# Side-chain changes in an antibody Fv directed at UPF0102 protein C4546_03240

The target was UPF0102 protein C4546_03240, from the Parcubacteria group.

Target sequence: MFGRPISFCLGFSEINVGKTQIQGQRGEKLAAEYLQKQGLKIIAKNVRTPFGELDLVCKKGANWIFVEVKARNSKTFGNPEDALLGNKLGRLKQSIDWFVSTRNLSQAYQLDALLIENPEKAPKFLWLKNIS

Starting Fv, numbered sequentially along each chain: VH: QVQLQQSDAELVKPGASVKISCKASGYTFTRYAIHWVKQKPEQGLEWIGYIYFYNGITKYNEKFKGKATLTADKSSSTAYMQLNSLTSEDSAVYFCKMSGRDYWGQGTTLTVSS VL: DIVMTQSQKFMSTSLGNRVSVTCKASQNLPEFAAWFQQKPGQSPKTLIYSADTRASGVPDRFTGSGSGTDFTLTINNVQSEDLAEYFCQQTNGDVETFGGGTKLEIK

A model of the two together, with the target as the first chain:
């Protein structure tokens, strides 16, 4: 998707007329910049797998960190569980398991979520660690 | 502890086919890849491909497309590699390995002799 | 396809010395490199994965380093049991390529 053999991830809902897609693209750019400032190395972006897409593949030291990015143009984040993606968590774990096993990576990894409110002005970040 | 147990050495004639097995024991998780590697004397290691155990997705080194066929049986935790149209160039030790888990099978020696 | 080049086929050293085995990739690798040890008559053994992460049970005298196109396996305080061939590997995407190997001899 992004970086090495990744392609740009298109937005998911055309019914939401570009806003959701634009927020997704801007949110992922903001997420990468935010995480780099926090000391993470961005290894790959929007990686396609047979089970879905991985938004950001990161490394901090020897630790592999997979970050799912969620952006919205609403007020503050309320309940962090609303950001846990519901049924998508299972597909994320399947995608990660495929990624690490086909690339000879450590099976020890961390799955995080990064929530971004108001990505187009004064963005606020909530980084949820170990959501799986 | 996880072990990858491969089938016994094979002595076969040119033109034959062979099916090498790799059984994972001590491990019940199915979301992993089994990779196959060829080693001829003095030639180092050569990657053949992988099979993703969970759903049977395969990837092949272009050099081995048509030569090797990878399959898996989840119920027996066994991966298979079939080698077709054997020639003396196929004589080698073949290893399976479980990527990301630092486990290698013991190797299966294939001798293709006229 | 990515070519992994180990320019030295053979290296010779003495017990207690420090030795470095090098591997060069034909294009940038964002830390998808591994190192394997193979002793005569044995299966390969993973030493380092993800360029710098030591596999379980590997002595800390083995270290991996590098990024981009240049990767190094360093063996400190070489022991007699380190007599082996050492291979690098890359996994760009889901395709693997091995280096040609470096045989370490101990005088």
């Amino acid at each position: 998707m992004f970086g090495r053999p990744i392609s740009f991830c298109l937005g998911f809902s055309e019914i939401n007329v570009g806003k959701t897609q634009i927020q997704g693209q801007r949110g992922e750019k903001l997420a990468a910049e935010y995480l780099q400032k926090q000391g993470l190395k961005i290894i790959a972006k929007n990686v396609r797998t047979p089970f879905g897409e991985l938004d950001l593949v990161c490394k901090k030291g020897a630790n592999w960190i997979f970050v799912e990015v969620k952006a919205r143009n609403s007020k503050t984040f309320g309940n962090p569980e609303d950001a846990l993606l519901g049924n998508k968590l299972g597909r994320l774990k399947q995608s990660i398991d495929w990624f690490v096993s086909t690339r000879n990576l450590s099976q020890a990894y961390q799955l995080d979520a990064l929530l971004i409110e108001n990505p187009e002005k004064a963005p606020k970040f909530l980084w949820l660690k170990n959501i799986s | 502890q996880v072990q990858l147990q491969q089938s016994d050495a094979e002595l076969v004639k040119p033109g034959a086919s062979v099916k090498i097995s790799c059984k994972a024991s001590g491990y019940t998780f199915t979301r992993y890849a089994i990779h196959w590697v060829k080693q001829k004397p003095e030639q180092g290691l050569e990657w053949i491909g992988y099979i993703y155990f969970y759903n049977g997705i395969t990837k092949y080194n272009e050099k081995f497309k048509g030569k090797a066929t990878l399959t898996a049986d989840k119920s027996s935790s066994t991966a298979y590699m079939q080698l077709n149209s054997l020639t003396s160039e196929d004589s080698a030790v073949y290893f399976c390995k479980m990527s990301g888990r630092d486990y290698w099978g013991q190797g299966t020696t294939l001798t293709v002799s006229s | 396809d990515i070519v992994m080049t180990q320019s030295q086929k053979f290296m010779s050293t003495s017990l207690g010395n420090r030795v470095s085995v090098t591997c060069k990739a034909s294009q940038n690798l964002p830390e998808f490199a591994a190192w394997f040890q193979q002793k005569p008559g044995q299966s390969p053994k993973t030493l380092i994965y993800s360029a710098d992460t030591r596999a379980s049970g590997v002595p800390d005298r083995f270290t991996g380093s590098g990024s981009g196109t240049d990767f190094t396996l360093t063996i400190n305080n070489v022991q007699s049991e380190d007599l082996a061939e050492y291979f690098c590997q890359q996994t760009n995407g889901d395709v693997e390529t091995f280096g040609g190997g470096t045989k370490l001899e101990i005088k």

All structures and binding changes described here were computed, and none was measured.

## 1. Heavy N55L + heavy S99K + light Y49F + light D94T

This variant showed far poorer predicted binding than the starting sequence. Originally, heavy N55 lay against target F51, heavy S99 against target N104 and light Y49 against target S106, while light D94 grazed target W98, T102 and R103. The mutant could not be placed reliably on the target. A long, charged lysine may have been hard to accommodate in place of serine, but no single change could be blamed.

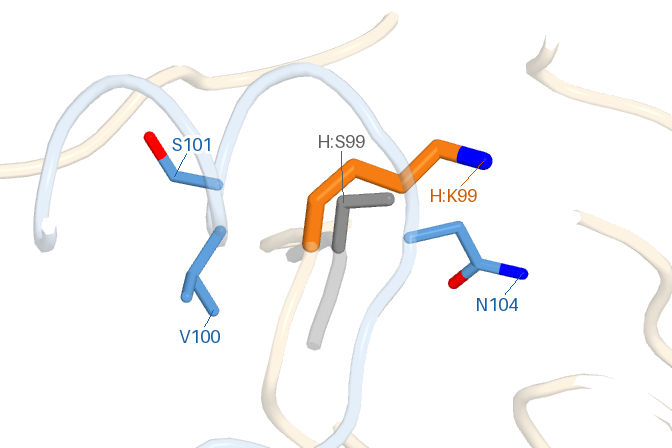
Heavy S99K near target V100, S101 and N104, with the old side chain gray, the new one orange and target residues blue. Dashes in these pictures mark polar contacts in a single prediction; the description keeps to bonds found in a majority of the models.

## 2. Heavy R31H + heavy Y52V + light E31N + light F32I

Introduced into the binder, these changes gave a severely compromised predicted affinity. Heavy R31 had formed a salt bridge with target D97, and light E31 had paired with target K41 and K59. Heavy Y52 had rested on target F51 and W98, and light F32 on target I43, W64, F99 and L105. No dependable model of the complex emerged. Removing charge pairs while shrinking aromatic side chains plausibly weakened the hold of both chains at once.

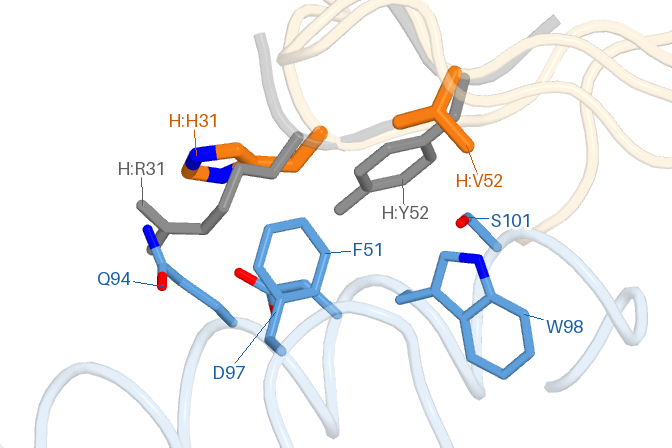
Heavy R31H + heavy Y52V beside target F51, Q94, D97, W98 and S101.

## 3. Heavy Y50V + heavy Y52R + heavy K97R + light D94T

In the parent sequence, this combination produced a large loss in predicted binding. Heavy Y50 had covered target T102, and heavy Y52 had added a hydrogen bond to the backbone of target W98 to its aromatic packing. Heavy K97 and light D94 had made only marginal contact. The mutant's position on the target was uncertain, but loss of the neighbouring CDR-H2 tyrosine rings was a reasonable suspect.

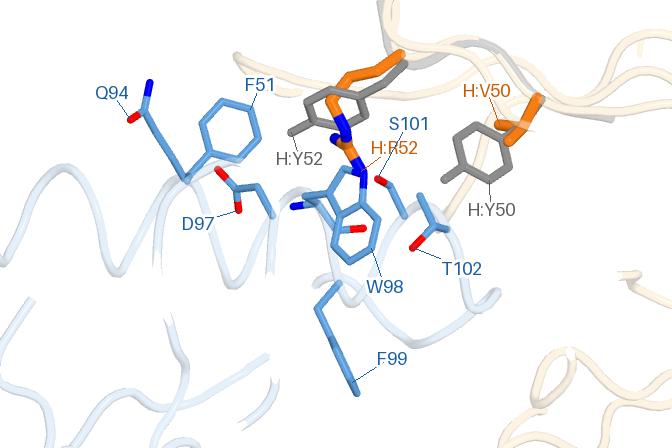
Heavy Y52R + heavy Y50V, laid onto the earlier design's pose, near target F51, W98 and T102.

## 4. Light T91S + light E96Q

The light T91S + light E96Q variant showed better predicted binding and became the parent sequence. Like the threonine, light S91 touched target R103 and hydrogen-bonded to its backbone, so the methyl group appeared dispensable. Light Q96 shed a negative charge but still only skimmed target T102 and N104. Elsewhere, light E31 gained contact with target I43 and W64, and heavy S99 lost its packing against target N104. A small adjustment of fit may have helped, although the contributions of the two changes could not be separated.

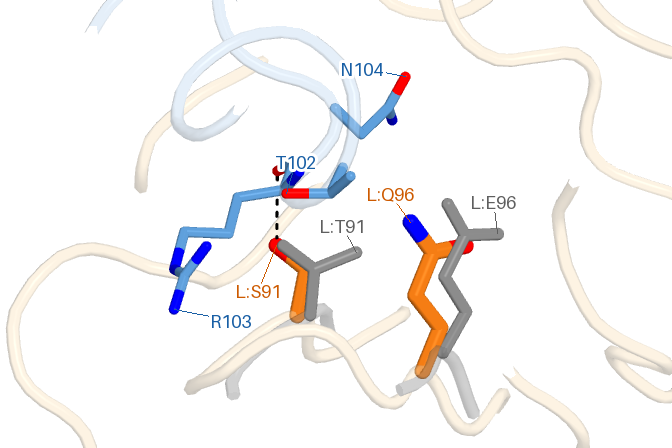
Light T91S + light E96Q beside target T102, R103 and N104.

## 5. Heavy R31H

Introduced into the binder, heavy R31H left the computed affinity about the same and was not kept. Histidine stayed against target D97 but gave up the salt bridge and the contact with target Q94. The charge pair therefore seemed inessential, at least with a polar replacement. The result also suggested that the other changes mattered more in mutant 2.

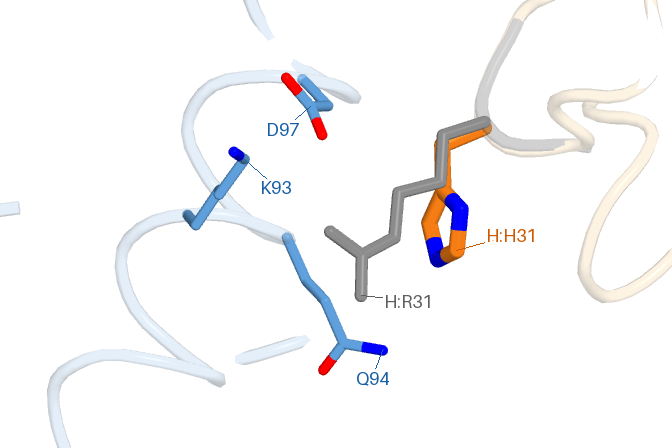
Heavy R31H near target K93, Q94 and D97.

## 6. Heavy R31L + heavy R101L + light S91I + light G93L

These changes produced a steep loss in predicted binding relative to the parent sequence. Heavy R31 had paired with target D97, and heavy R101 had touched target Q107. In CDR-L3, light S91 had bonded to the backbone of target R103, with light G93 just reaching target T102 and R103. No trustworthy binding geometry was found. Isoleucine cannot supply serine's hydrogen bond, and the added bulk may have crowded the target loop, though neither effect was tested alone.

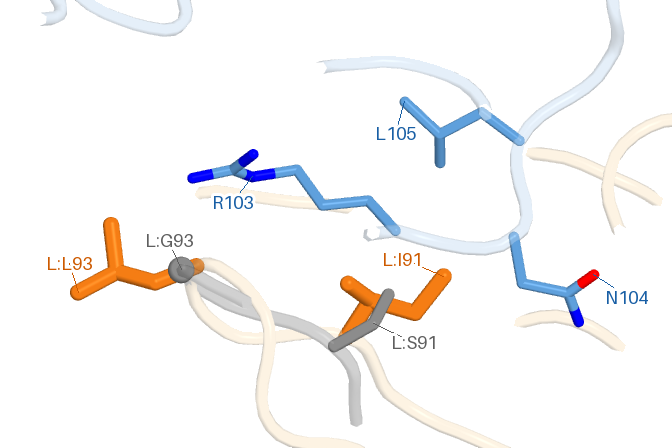
Light S91I + light G93L beside target R103, N104 and L105.

## 7. Heavy S99N

The heavy S99N variant showed better predicted binding and was carried forward. In the parent model, this CDR-H3 serine hydrogen-bonded to target N104 and to the backbone of target S101 and N104, besides lying against S101. Asparagine retained only the packing against S101. The gain belonged to this single change, but the contacts did not explain it.

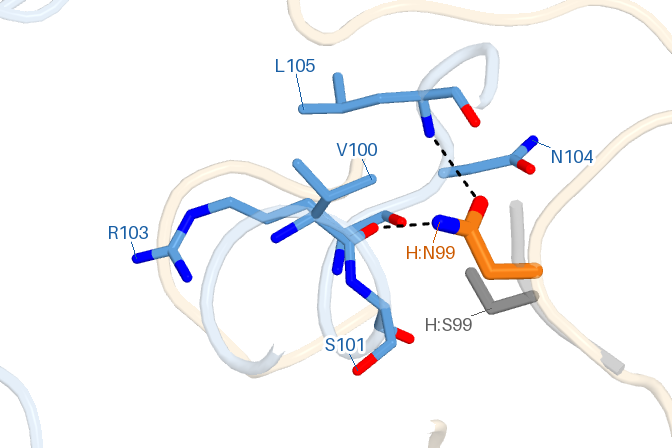
Heavy S99N, with the old binder laid onto the new pose, among target V100, S101, R103, N104 and L105.

## 8. Heavy I57L + light G93N

With these changes in the binder, predicted affinity was essentially conserved, and the parent sequence stood. Heavy L57 met target P50 as its isomer had, and light N93, like the glycine, only brushed target R103. Contacts appeared between heavy R101 and target Q107, and between light A34 and target N104, without evident benefit. Light position 93 could apparently accept a modest polar side chain.

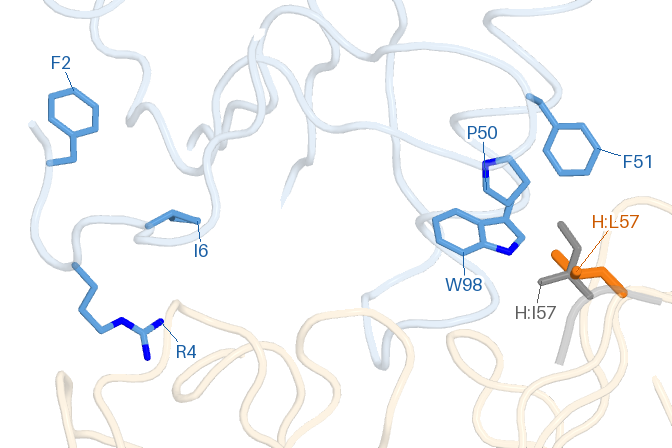
Heavy I57L near target P50, F51 and W98.

## 9. Heavy R31L

Introduced into the parent sequence, heavy R31L produced a loss in predicted binding. Leucine still touched target D97, but the salt bridge and the contact with target Q94 disappeared, as did the bond from heavy Y52 to the backbone of target W98. Gains at heavy R101 and light G93 did not compensate. Since histidine had lost the same salt bridge without penalty in an earlier parent, the likelier difficulty was a wholly nonpolar side chain beside a carboxylate.

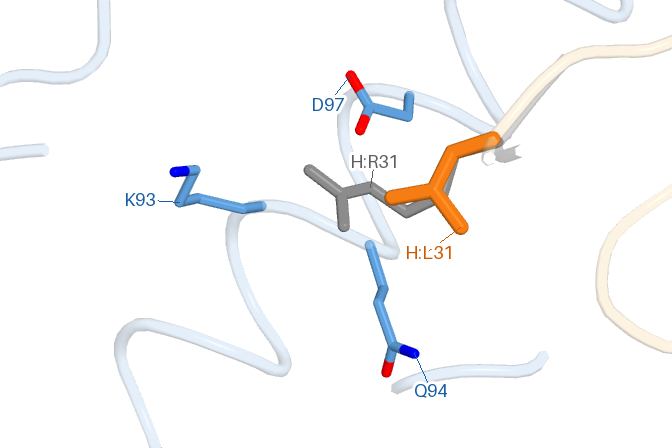
Heavy R31L near target K93, Q94 and D97.

## 10. Heavy I34M + heavy I57L + heavy N99A + heavy R101L

This variant showed poorer predicted binding. Heavy positions 34 and 101 had no persistent target contact before or after, and heavy L57 remained on target P50. Heavy A99 touched target N104 as well as S101, and light D94 gained target T102. However, heavy Y52 and Y54 lost their hydrogen bonds to target W98 and Q94, respectively, and light E31 left target I43. Giving up the asparagine that had helped in mutant 7 may have contributed.

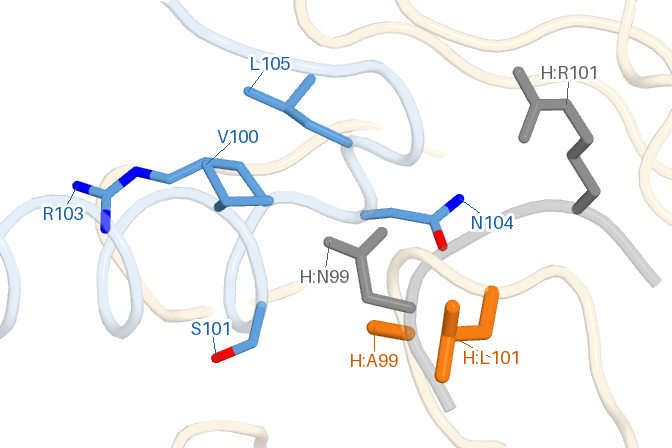
Heavy N99A + heavy R101L near target V100, S101, R103, N104 and L105.

## 11. Heavy F53P + heavy I57L + heavy G100T + heavy R101L

Introduced into the binder, these changes improved the predicted affinity, and all entered the parent sequence. Heavy G100 had scarcely reached target N104 and L105, whereas threonine hydrogen-bonded to the backbone of target V100 and S101 and lay against target Q107. Heavy L101 also met Q107, heavy L57 extended from target P50 to W98, and heavy position 53 remained without lasting contact.

In CDR-H1, heavy R31 traded contact with target Q94 for a hydrogen bond to target Y109, and heavy Y32 settled against target D97 and S101. Heavy Y52 and Y54 lost the same hydrogen bonds as in mutant 10, so those losses alone had probably not decided that outcome. Threonine's bonding to backbone groups at the end of the target helix offered an attractive explanation for the gain, but it was not isolated.

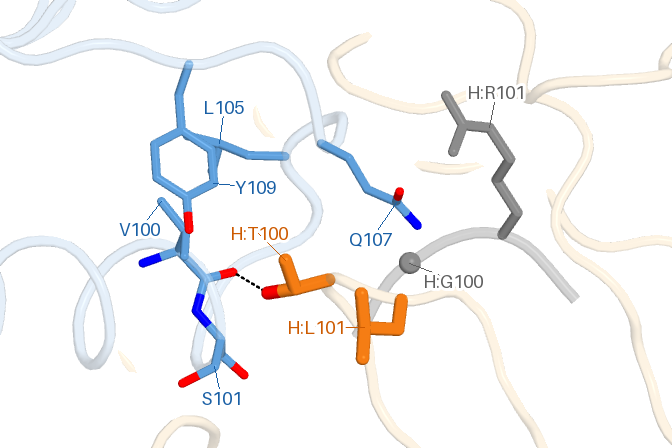
Heavy G100T + heavy R101L beside target V100, S101, L105, Q107 and Y109.

## 12. Heavy Y50L + heavy N99E + light E31D + light F32W

In the new parent sequence, this set produced a large loss in modelled binding. Heavy L50 kept contact with target T102 but lacked the tyrosine's hydrogen bond to target W98. In this parent, heavy N99 lay against target R103 and bonded to its backbone, whereas glutamate touched target N104 instead. The shorter light D31 preserved the salt bridge to target K41 without the accompanying packing. Light W32 reached target A44 but lost W64 and L105, suggesting that the larger ring fitted the hydrophobic patch less well. Backbone hydrogen bonds from light S50 and G93 also vanished.

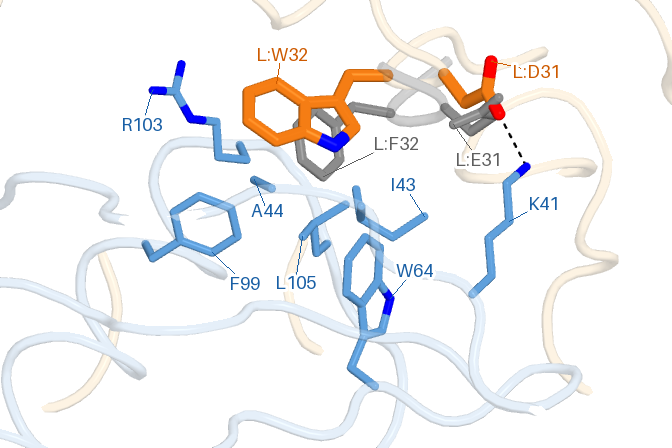
Light F32W + light E31D among target K41, I43, A44, W64, F99, R103 and L105.

## 13. Heavy Y50F + light S91G

The heavy Y50F + light S91G variant showed poorer predicted binding. Heavy F50 still covered target T102 but, having no hydroxyl, could not hydrogen-bond to target W98. Light G91 retained only glancing contact with target R103 and N104. Heavy L57 and light D94 also lost touch with W98, and light G93 lost its backbone bond to R103, although heavy T100 gained contact with target S101. Either missing hydroxyl-bearing side chain might have loosened this region.

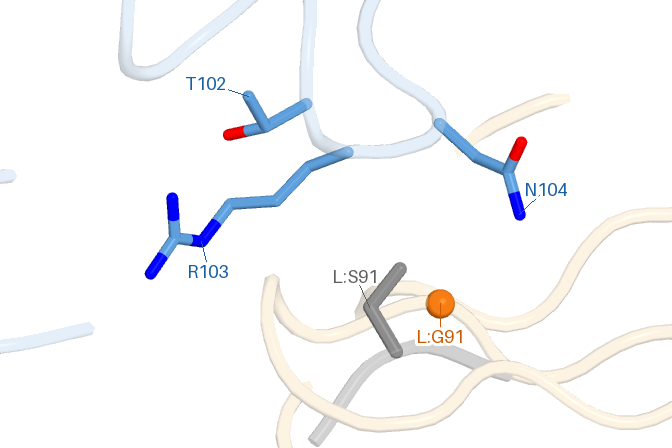
Light S91G beside target T102, R103 and N104.

## 14. Heavy Y52V + heavy T100F + heavy D102Q + light S50M

Introduced into the binder, these changes gave a greatly compromised predicted affinity. Heavy V52 hardly reached target F51 and W98 and lost the tyrosine's hydrogen bond to target Q94. Heavy F100 spread over target V100, S101, L105, S106 and Y109 but forfeited threonine's backbone bonds, while heavy Q102 newly touched target S106. Light M50 lay against target W64 and L105 without the former hydrogen bonds to W64 and the N104 backbone. Heavy N99 also lost its hold on target R103. Added nonpolar surface apparently could not replace the aromatic packing and directed polar contacts.

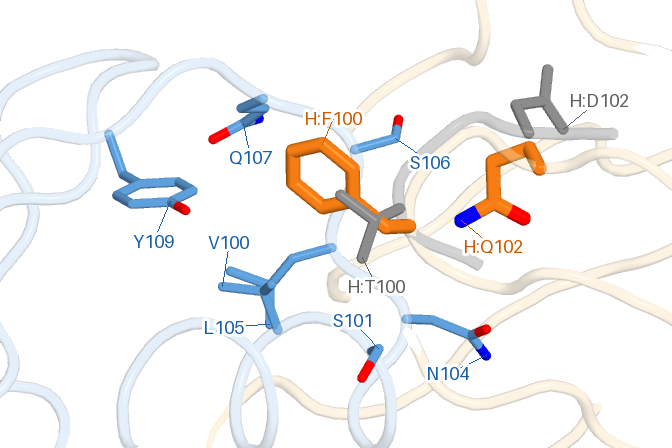
Heavy T100F + heavy D102Q near target V100, S101, L105, S106, Q107 and Y109.

## 15. Heavy R31K + light V95E

Introduced into the parent sequence, this pair produced no appreciable net change in predicted binding and was not adopted. Heavy K31 maintained the packing and salt bridge with target D97, losing the hydrogen bond to target Y109. Light position 95 had no sustained target contact with either side chain, which probably explained its tolerance of a charge.

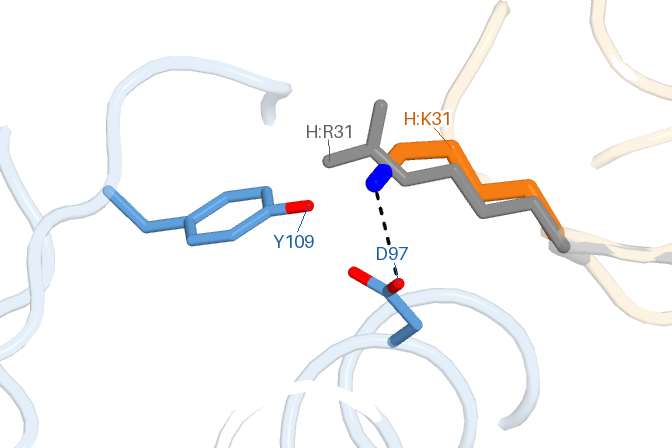
Heavy R31K beside target D97 and Y109.

## The final design and the target's preferences

Mutant 11 was the best design overall, with a confidently modelled interface and far better predicted binding than the start. It carried heavy F53P + I57L + S99N + G100T + R101L and light T91S + E96Q.

Final sequence: VH: QVQLQQSDAELVKPGASVKISCKASGYTFTRYAIHWVKQKPEQGLEWIGYIYPYNGLTKYNEKFKGKATLTADKSSSTAYMQLNSLTSEDSAVYFCKMNTLDYWGQGTTLTVSS VL: DIVMTQSQKFMSTSLGNRVSVTCKASQNLPEFAAWFQQKPGQSPKTLIYSADTRASGVPDRFTGSGSGTDFTLTINNVQSEDLAEYFCQQSNGDVQTFGGGTKLEIK

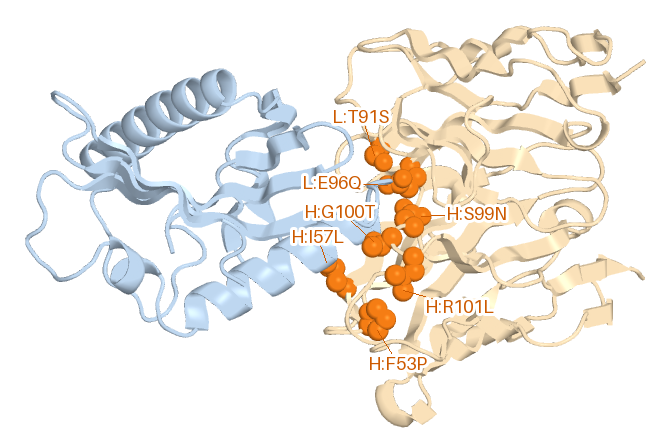
The final complex, with the target pale blue, the binder pale orange and side chains that differ from the start as orange spheres.

The predictions favored aromatic residues on the target's hydrophobic patches: tyrosine at heavy 52 against target F51 and W98, tyrosine at heavy 50 against target T102 with a hydrogen bond to W98, and phenylalanine at light 32 against target I43, W64, F99 and L105. Every replacement at these positions fared worse, though always alongside other changes.

Along target V100 to N104, where a helix gave way to a loop, the predictions favored compact polar side chains: asparagine at heavy 99, threonine at heavy 100 and serine at light 50 and 91. Only the asparagine's benefit was shown in isolation. Leucines at heavy 57 and 101 suited the best model, against target P50 and W98 and target Q107, respectively. Acidic light E31 and D52 complemented target K41 and K59, while heavy 31, facing target D97, accepted arginine, lysine or histidine.

The predictions disfavored leucine at heavy 31, along with combinations that removed the aromatic rings, placed a long charged side chain at heavy 99, or exchanged the small polar residues around the target loop for hydrophobic bulk.